How can an antibody grip a surface where small hydrophobic side chains lie among acidic and basic ones? This site on the medium/long-chain acyl-CoA thioesterase YigI from Rhodospirillaceae spans strands and loops, and any polar group buried there gives up water. All structures and binding effects here are computed, not measured.

Target: MTEPLNKDQVQTLLDDSPYIGFMNLEVVSMDLDKDEIVIKMPMRPEFERRVGTGQYHGGAIAALIDIAGDYALVMKVGGGVPTINFRVDFLRPGTNTSLTATATTRRLGRSVAVVDIDVHDDQGKLCAVGRGTYSPNVG

Starting antibody Fv: VH: EVQLVESGGGLVQPGGSLRLSCAASGFTFSRSAMTWVRQAPGKGLEWVSYIALPRDDAYYADSVKGRFTISRDNSKNTLYLQMNSLRAEDTAVYYCARNRLDGSPDGREVWGQGTLVTVSS VL: DIQMTQSPSSLSASVGDRVTITCQASQDIGDDLNWYQQKPGKAPKLLIYDADSLETGVPSRFSGSGSGTDFTFTISSLQPEDIATYYCQQDYGNTFTFGQGTKVEIK

A model of the two together, with the target as the first chain:
Amino acid sequence: MTEPLNKDQVQTLLDDSPYIGFMNLEVVSMDLDKDEIVIKMPMRPEFERRVGTGQYHGGAIAALIDIAGDYALVMKVGGGVPTINFRVDFLRPGTNTSLTATATTRRLGRSVAVVDIDVHDDQGKLCAVGRGTYSPNVG
Amino acid sequence: EVQLVESGGGLVQPGGSLRLSCAASGFTFSRSAMTWVRQAPGKGLEWVSYIALPRDDAYYADSVKGRFTISRDNSKNTLYLQMNSLRAEDTAVYYCARNRLDGSPDGREVWGQGTLVTVSS
Amino acid sequence: DIQMTQSPSSLSASVGDRVTITCQASQDIGDDLNWYQQKPGKAPKLLIYDADSLETGVPSRFSGSGSGTDFTFTISSLQPEDIATYYCQQDYGNTFTFGQGTKVEIK
């Protein structure tokens, strides 16, 4: 794809993916001029770290970071963007909350792109940060 | 500039209803958690209600649960507090506040100036 | 709801004195404790968040410490402009209860 996507198109892509659709993600906002996408992940039982804690498993948070970073690029390039790698720092448990990822592209190169991601809970507390590296020309 | 302006306060009889509004400007309202806090004359601060992003999950102090409803309209950048079955002890200045967004320079906590609600026979 | 017990309810101190206010939570709230200053006729102002983190623009004479259930707020050298009522507030979970407040006056 050579044209950027709008919010409804990105939402459809998230909903139609088998794994991502399971996460029931919501595009909160997109800003193509700032290279930013904001995605909300509602809590569901399958994300719980251990029954009764109300806390997110680190894997769910990591998946949110990867996907938000990926879709910060997908919205601009209009097609699939594979992950090369990403790093997650877990700072605070997410407890009985939705999580909101804000992904901002640091560089969109031809072969490599870098995206920063912040994850907040519903109060605005920072739960995790990450950086993803992606391959935009294989879409 | 980030601003919150409360309105809708006034005099109301016990058992009555009132809706407070909090008009927001200078920030992305739909990305902010919001809070109502009240202060009875000469008394301390009392948390009333909190609404989360953007699904309108709402939480209430035990003293107002079942009587008050927090809501927001993101298209109008406005937070609301519907107060029903009002009692004399609900008399207070009501503040709205935007919750702090951690790790963001523009994410500081912001308060309105407050609006007075008086519940009296 | 989580109850916050703040002590003392009031105090008088001289300019330059060290002032200490305590706050006790009815359960373990980790570091989810904020300190507010409120001057008469004004909205509250956040001074300290996450128990010990100083908000931008707040003078360094203000500090906080503690975790779990027991928290302390300190003014290292009281200034005339610090006359106010101070509140602790927990933001653990989805309720945001305040302590009852501590009124600080100059002798």

Numbering runs sequentially along each chain, not by an antibody scheme. The starting design is the first lead.

## Step 1

Is the effect of heavy-chain L53F + E109S on affinity positive, negative, or null?

Prediction: Null, so neither is kept. In CDR-H2, F53 trades a backbone hydrogen bond to target K40 for packing against target T100. Heavy-chain position 109 makes no lasting contact either way.

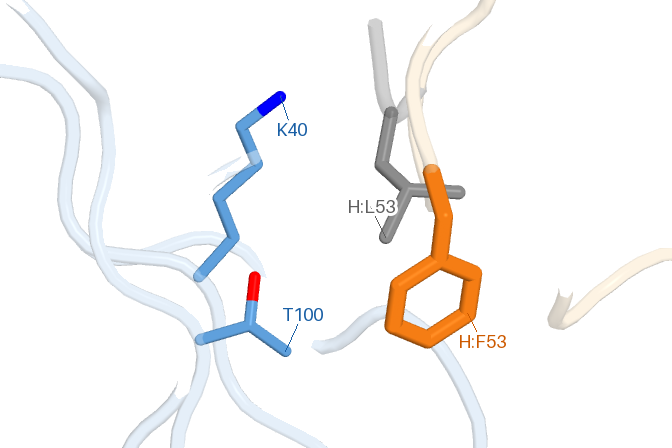
Heavy-chain L53F, old side chain gray and new orange, with target K40 and T100 in blue. Only one of the repeated predictions is pictured each time, with dashes for its possible hydrogen bonds; the text counts only contacts that most of the models share.

## Step 2

Is heavy-chain P54F expected to increase affinity?

Prediction: Yes, a large increase is expected, and this becomes the current lead. The CDR-H2 proline rested against target K40, whereas phenylalanine reaches target V28, V38 and T100. Covering this largely nonpolar strand patch probably explains the gain. Heavy-chain Y59 also gains a hydrogen bond to target D122.

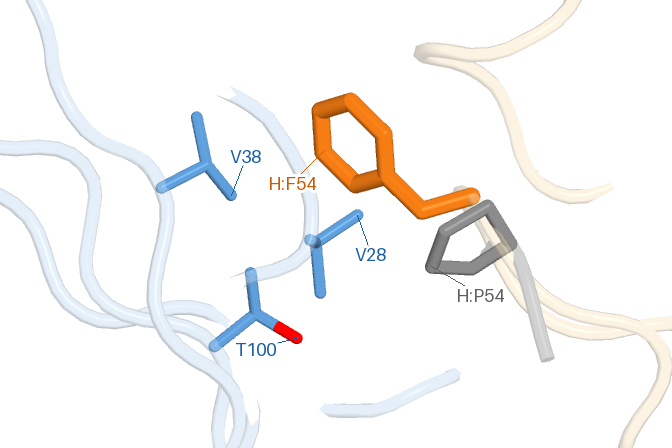
Heavy-chain P54F with target V28, V38 and T100, the old binder overlaid on the new pose.

## Step 3

Does the light-chain D32N + Y92A + G93F variant bind more tightly than the current lead?

Prediction: No, modelled binding is essentially unchanged, and the lead stays. N32 replaces salt bridges to target R92 and K125 with hydrogen bonds, while A92 and F93 release target T95 and Q123. A new salt bridge from light-chain D31 to target R92 may compensate.

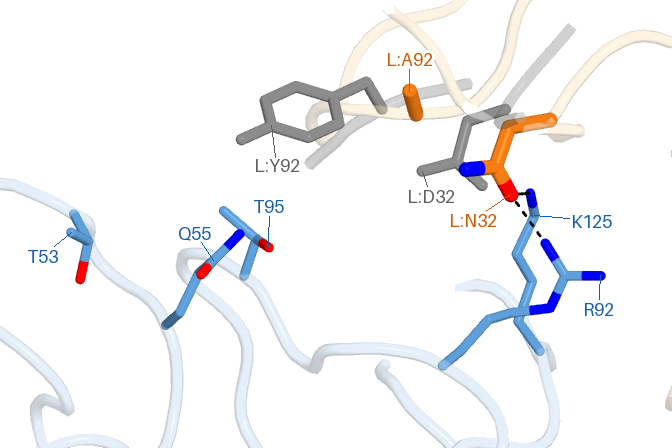
Light-chain D32N + Y92A with target R92, T95 and K125.

## Step 4

Would heavy-chain D102Q make a stronger or a weaker candidate?

Prediction: Much weaker, it seems, so aspartate stays. In CDR-H3, D102 hydrogen-bonds through its backbone to target H120 and G124, and also bonds to the backbone of target L126. Glutamine merely leans on target H120, suggesting that the longer side chain cannot fit this network.

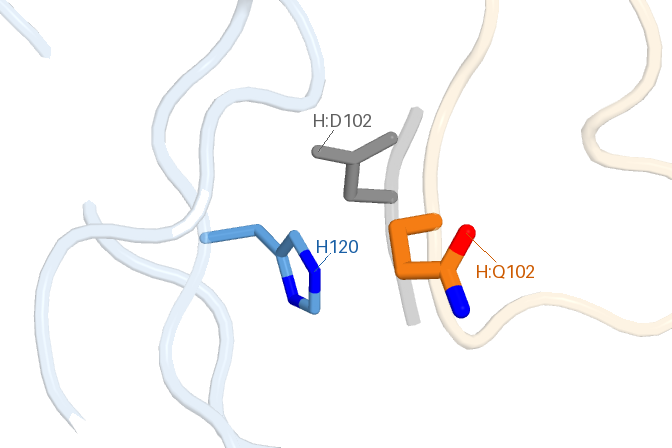
Heavy-chain D102Q with target H120, the old binder overlaid on the new pose.

## Step 5

Is the effect of heavy-chain A52T + L53G + light-chain D50G positive, negative, or null?

Prediction: Negative, and all are dropped. Heavy-chain T52 still touches target D122, but G53 loses its packing and backbone hydrogen bond there. Light-chain G50 gives up a salt bridge to target R92. Either loss could contribute.

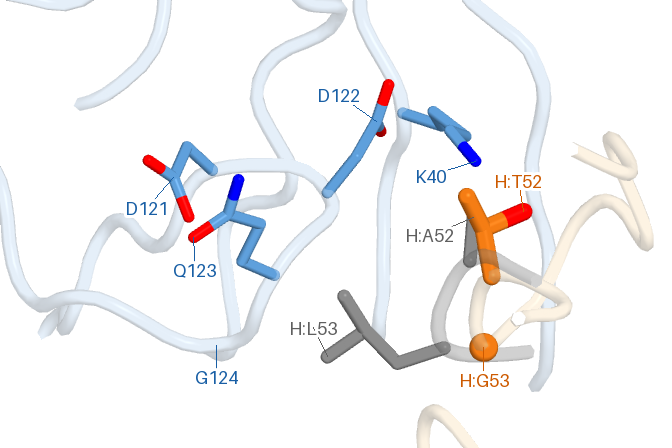
Heavy-chain A52T + L53G with target K40, D122 and Q123.

## Step 6

Is heavy-chain R55Y + D102L expected to increase affinity?

Prediction: No; a decrease is expected, and the lead stands. Heavy-chain Y55 exchanges a salt bridge with target E26 for hydrogen bonds to target T100 and D122. Heavy-chain L102 loses the hydrogen bonds to target G124 and L126, the likelier cost given step 4.

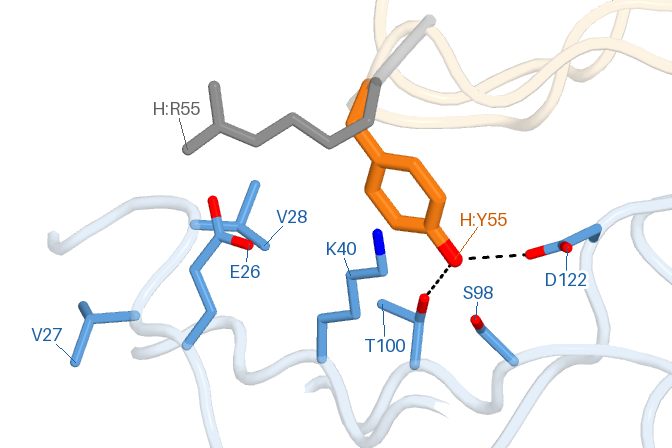
Heavy-chain R55Y with target E26, K40, T100 and D122.

## Step 7

Does heavy-chain D102W + light-chain D50E + Y92Q give tighter binding than the current lead?

Prediction: No; computed binding is far weaker, and the variant is discarded. It cannot be placed reliably on the target, so its contacts are unknown. Tryptophan may be too bulky for the space beside target G124 and L126.

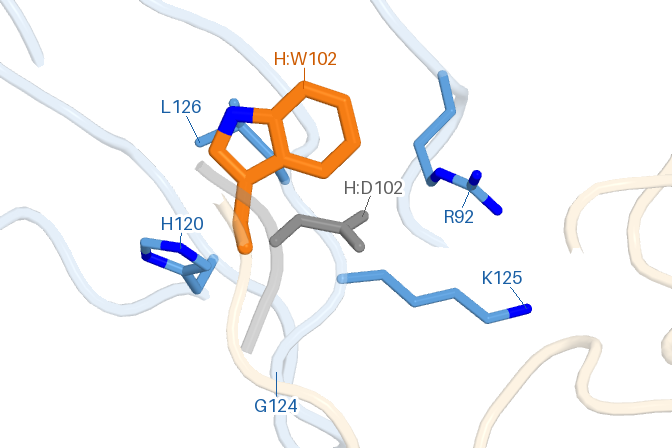
Heavy-chain D102W, overlaid on the earlier pose, with target H120, G124 and L126.

## Step 8

Would heavy-chain G103D make a stronger or a weaker candidate?

Prediction: Neither; it seems equivalent, so glycine stays. This CDR-H3 position goes from grazing target L126 to packing against it, but brings a negative charge near target D118. The effects may cancel.

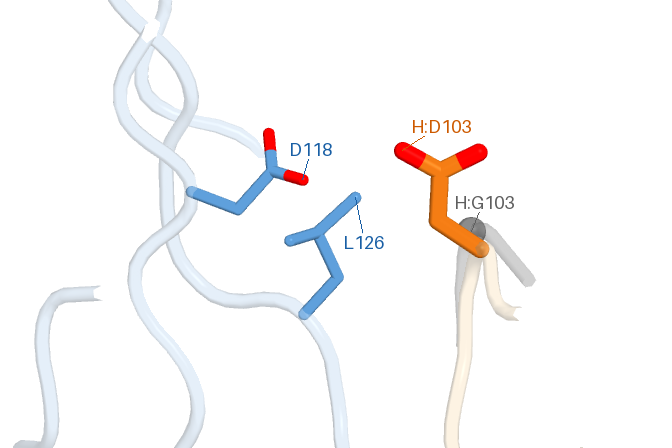
Heavy-chain G103D with target D118 and L126.

## Step 9

Is the effect of heavy-chain R55P on affinity positive, negative, or null?

Prediction: Strongly negative, so it is dropped. Proline loses the salt bridge to target E26 and the packing against target K40. Neighbouring heavy-chain F54 slips off target V38, suggesting that proline's constrained backbone distorts the loop.

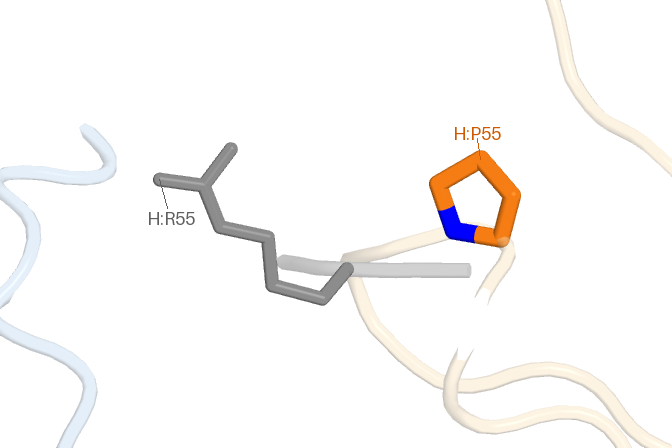
Heavy-chain R55P, the old binder overlaid on the new pose, with no target residue near enough to draw.

## Step 10

Is heavy-chain D102T + light-chain D32S expected to increase affinity?

Prediction: No; a large decrease is expected, and neither is kept. The heavy-chain aspartate bonded to target H120, G124 and L126, and the light-chain one paired with target R92 and K125. No dependable pose emerges to show what survives.

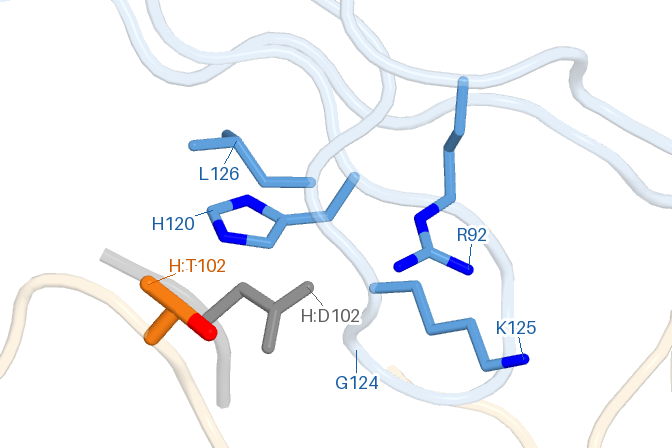
Heavy-chain D102T, overlaid on the earlier pose, with target H120, G124 and L126.

## Step 11

Does the heavy-chain N99T variant bind more tightly than the current lead?

Prediction: No; modelled binding is weaker, so asparagine stays. This CDR-H3 position turns a glancing contact with target Q123 into a hydrogen bond to its backbone, while heavy-chain Y59 loses packing against target D122. These contacts do not clearly explain the decline.

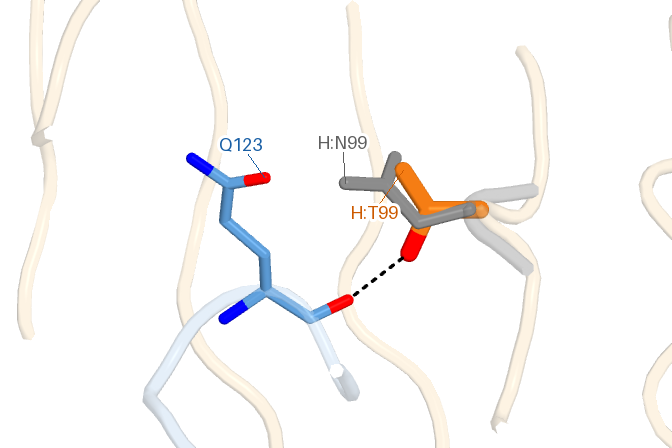
Heavy-chain N99T with target Q123.

## Step 12

Would heavy-chain D57S + D102T make a stronger or a weaker candidate?

Prediction: Much weaker, it seems, and the lead is unchanged. In CDR-H2, S57 loses the salt bridge to target K40. Heavy-chain T102 keeps most of aspartate's contacts but not the bond to the backbone of target L126. Both losses may matter.

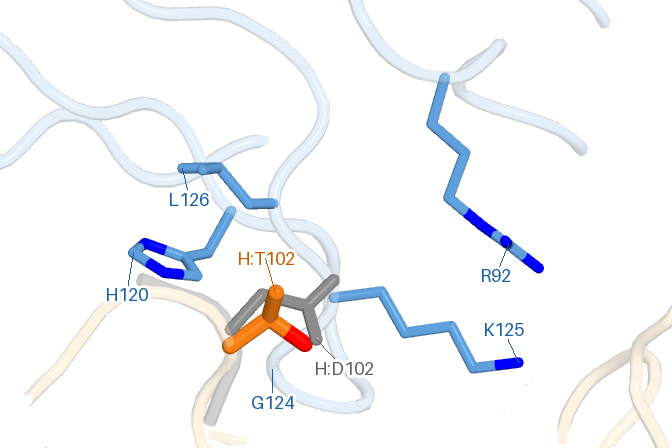
Heavy-chain D102T with target H120, G124, K125 and L126.

## Step 13

Is the effect of heavy-chain D57R + light-chain N94W positive, negative, or null?

Prediction: Strongly negative, so both are dropped. Arginine removes a like-charge pairing with target D122, but only brushes that residue and forfeits the salt bridge to target K40. Tryptophan settles against target D122 and Q123. Their separate effects are unresolved.

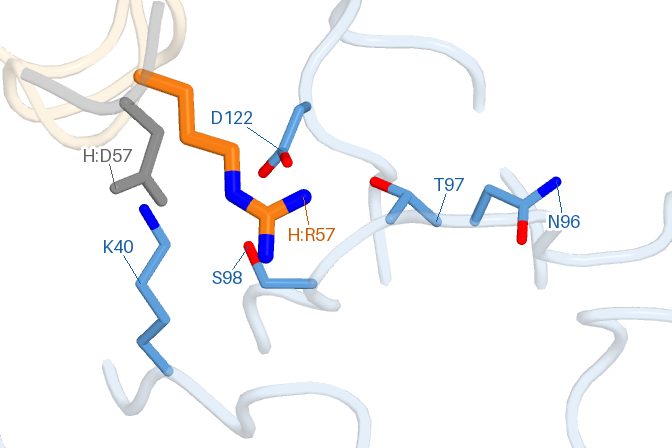
Heavy-chain D57R with target K40, N96, T97 and D122.

## Step 14

Is heavy-chain A52R expected to increase affinity?

Prediction: No; a large decrease is expected, and alanine stays. Arginine gains a salt bridge to target D122, but heavy-chain Y50 loses its packing there and heavy-chain D57 loses its bridge to target K40. The long side chain probably crowds its neighbours.

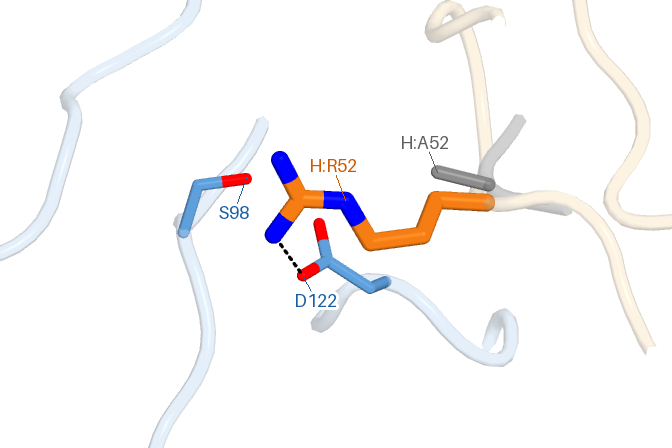
Heavy-chain A52R with target S98 and D122.

## Step 15

Does the heavy-chain R55H + G103R variant bind more tightly than the current lead?

Prediction: Yes, modelled binding is tighter, and it becomes the current lead. Histidine gives up target E26 but stays against target K40, hydrogen-bonds to target D122 and avoids arginine's like-charge approach to target K7. Heavy-chain R103 forms a salt bridge with target D118 and lies against target L126 and V129. Either substitution could be responsible.

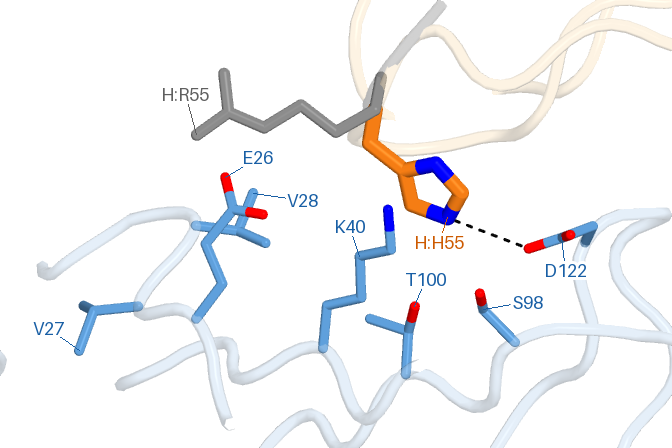
Heavy-chain R55H with target E26, K40 and D122.

## Step 16

Would heavy-chain R103A make a stronger or a weaker candidate?

Prediction: Neither; it seems equivalent, so arginine stays. Alanine loses target D118 and V129 and only grazes target L126. Those contacts apparently add little, which points to heavy-chain R55H as the likelier source of the previous gain.

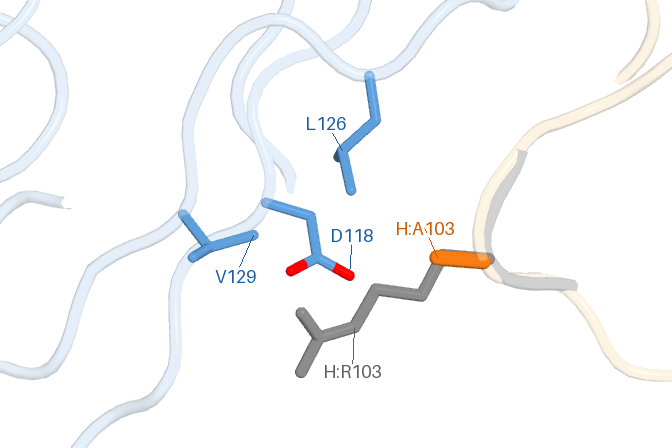
Heavy-chain R103A with target D118, L126 and V129.

## Step 17

Is the effect of heavy-chain L101F + E109Q + light-chain F96R positive, negative, or null?

Prediction: Positive, and all are kept. Heavy-chain F101 stays against target H120 but leaves target G124, while heavy-chain position 109 still has no steady partner. In CDR-L3, R96 replaces packing against target Q123 with a hydrogen bond, which may suit that polar residue better. No single substitution can be credited.

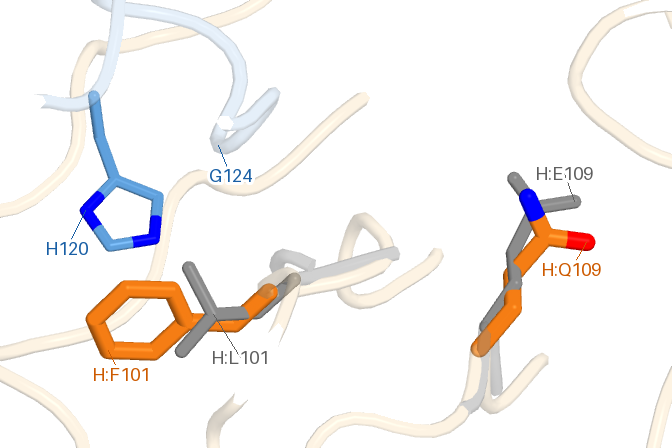
Heavy-chain L101F + E109Q with target H120 and G124.

## What this target wants

The best design carries heavy-chain P54F + R55H + L101F + G103R + E109Q and light-chain F96R, and is predicted to bind far better than the start.

Final design: VH: EVQLVESGGGLVQPGGSLRLSCAASGFTFSRSAMTWVRQAPGKGLEWVSYIALFHDDAYYADSVKGRFTISRDNSKNTLYLQMNSLRAEDTAVYYCARNRFDRSPDGRQVWGQGTLVTVSS VL: DIQMTQSPSSLSASVGDRVTITCQASQDIGDDLNWYQQKPGKAPKLLIYDADSLETGVPSRFSGSGSGTDFTFTISSLQPEDIATYYCQQDYGNTRTFGQGTKVEIK

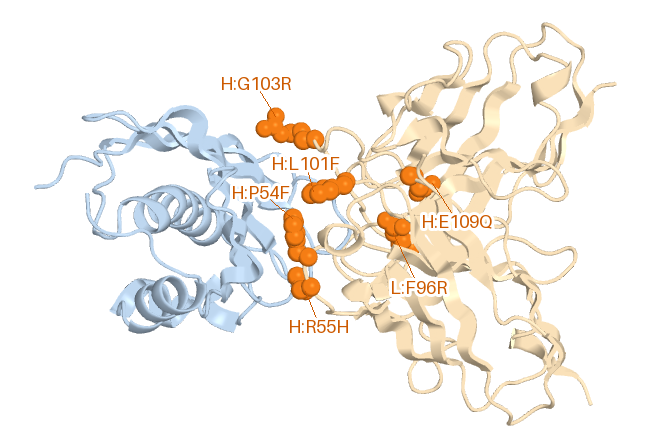
The final complex, target pale blue and binder pale orange, with side chains changed from the start as orange spheres.

On the heavy chain, the predictions most clearly favor phenylalanine at 54, covering target V28, V38 and T100, and aspartate at 102, hydrogen-bonding to target H120, G124 and L126. They also favor a small residue at heavy-chain 52 and asparagine over threonine at 99. Combined substitutions give less direct support to heavy-chain H55 beside target D122, an acid at heavy-chain 57 facing target K40, and heavy-chain F101 together with light-chain R96. Light-chain aspartates complement target R92 and K125, though not every such charge appears essential.

The predictions argue against replacing heavy-chain D102, or placing proline at heavy-chain 55 or arginine at 52. Heavy-chain 103 tolerates small, acidic and basic residues, so an added salt bridge alone is no promise of a predicted gain.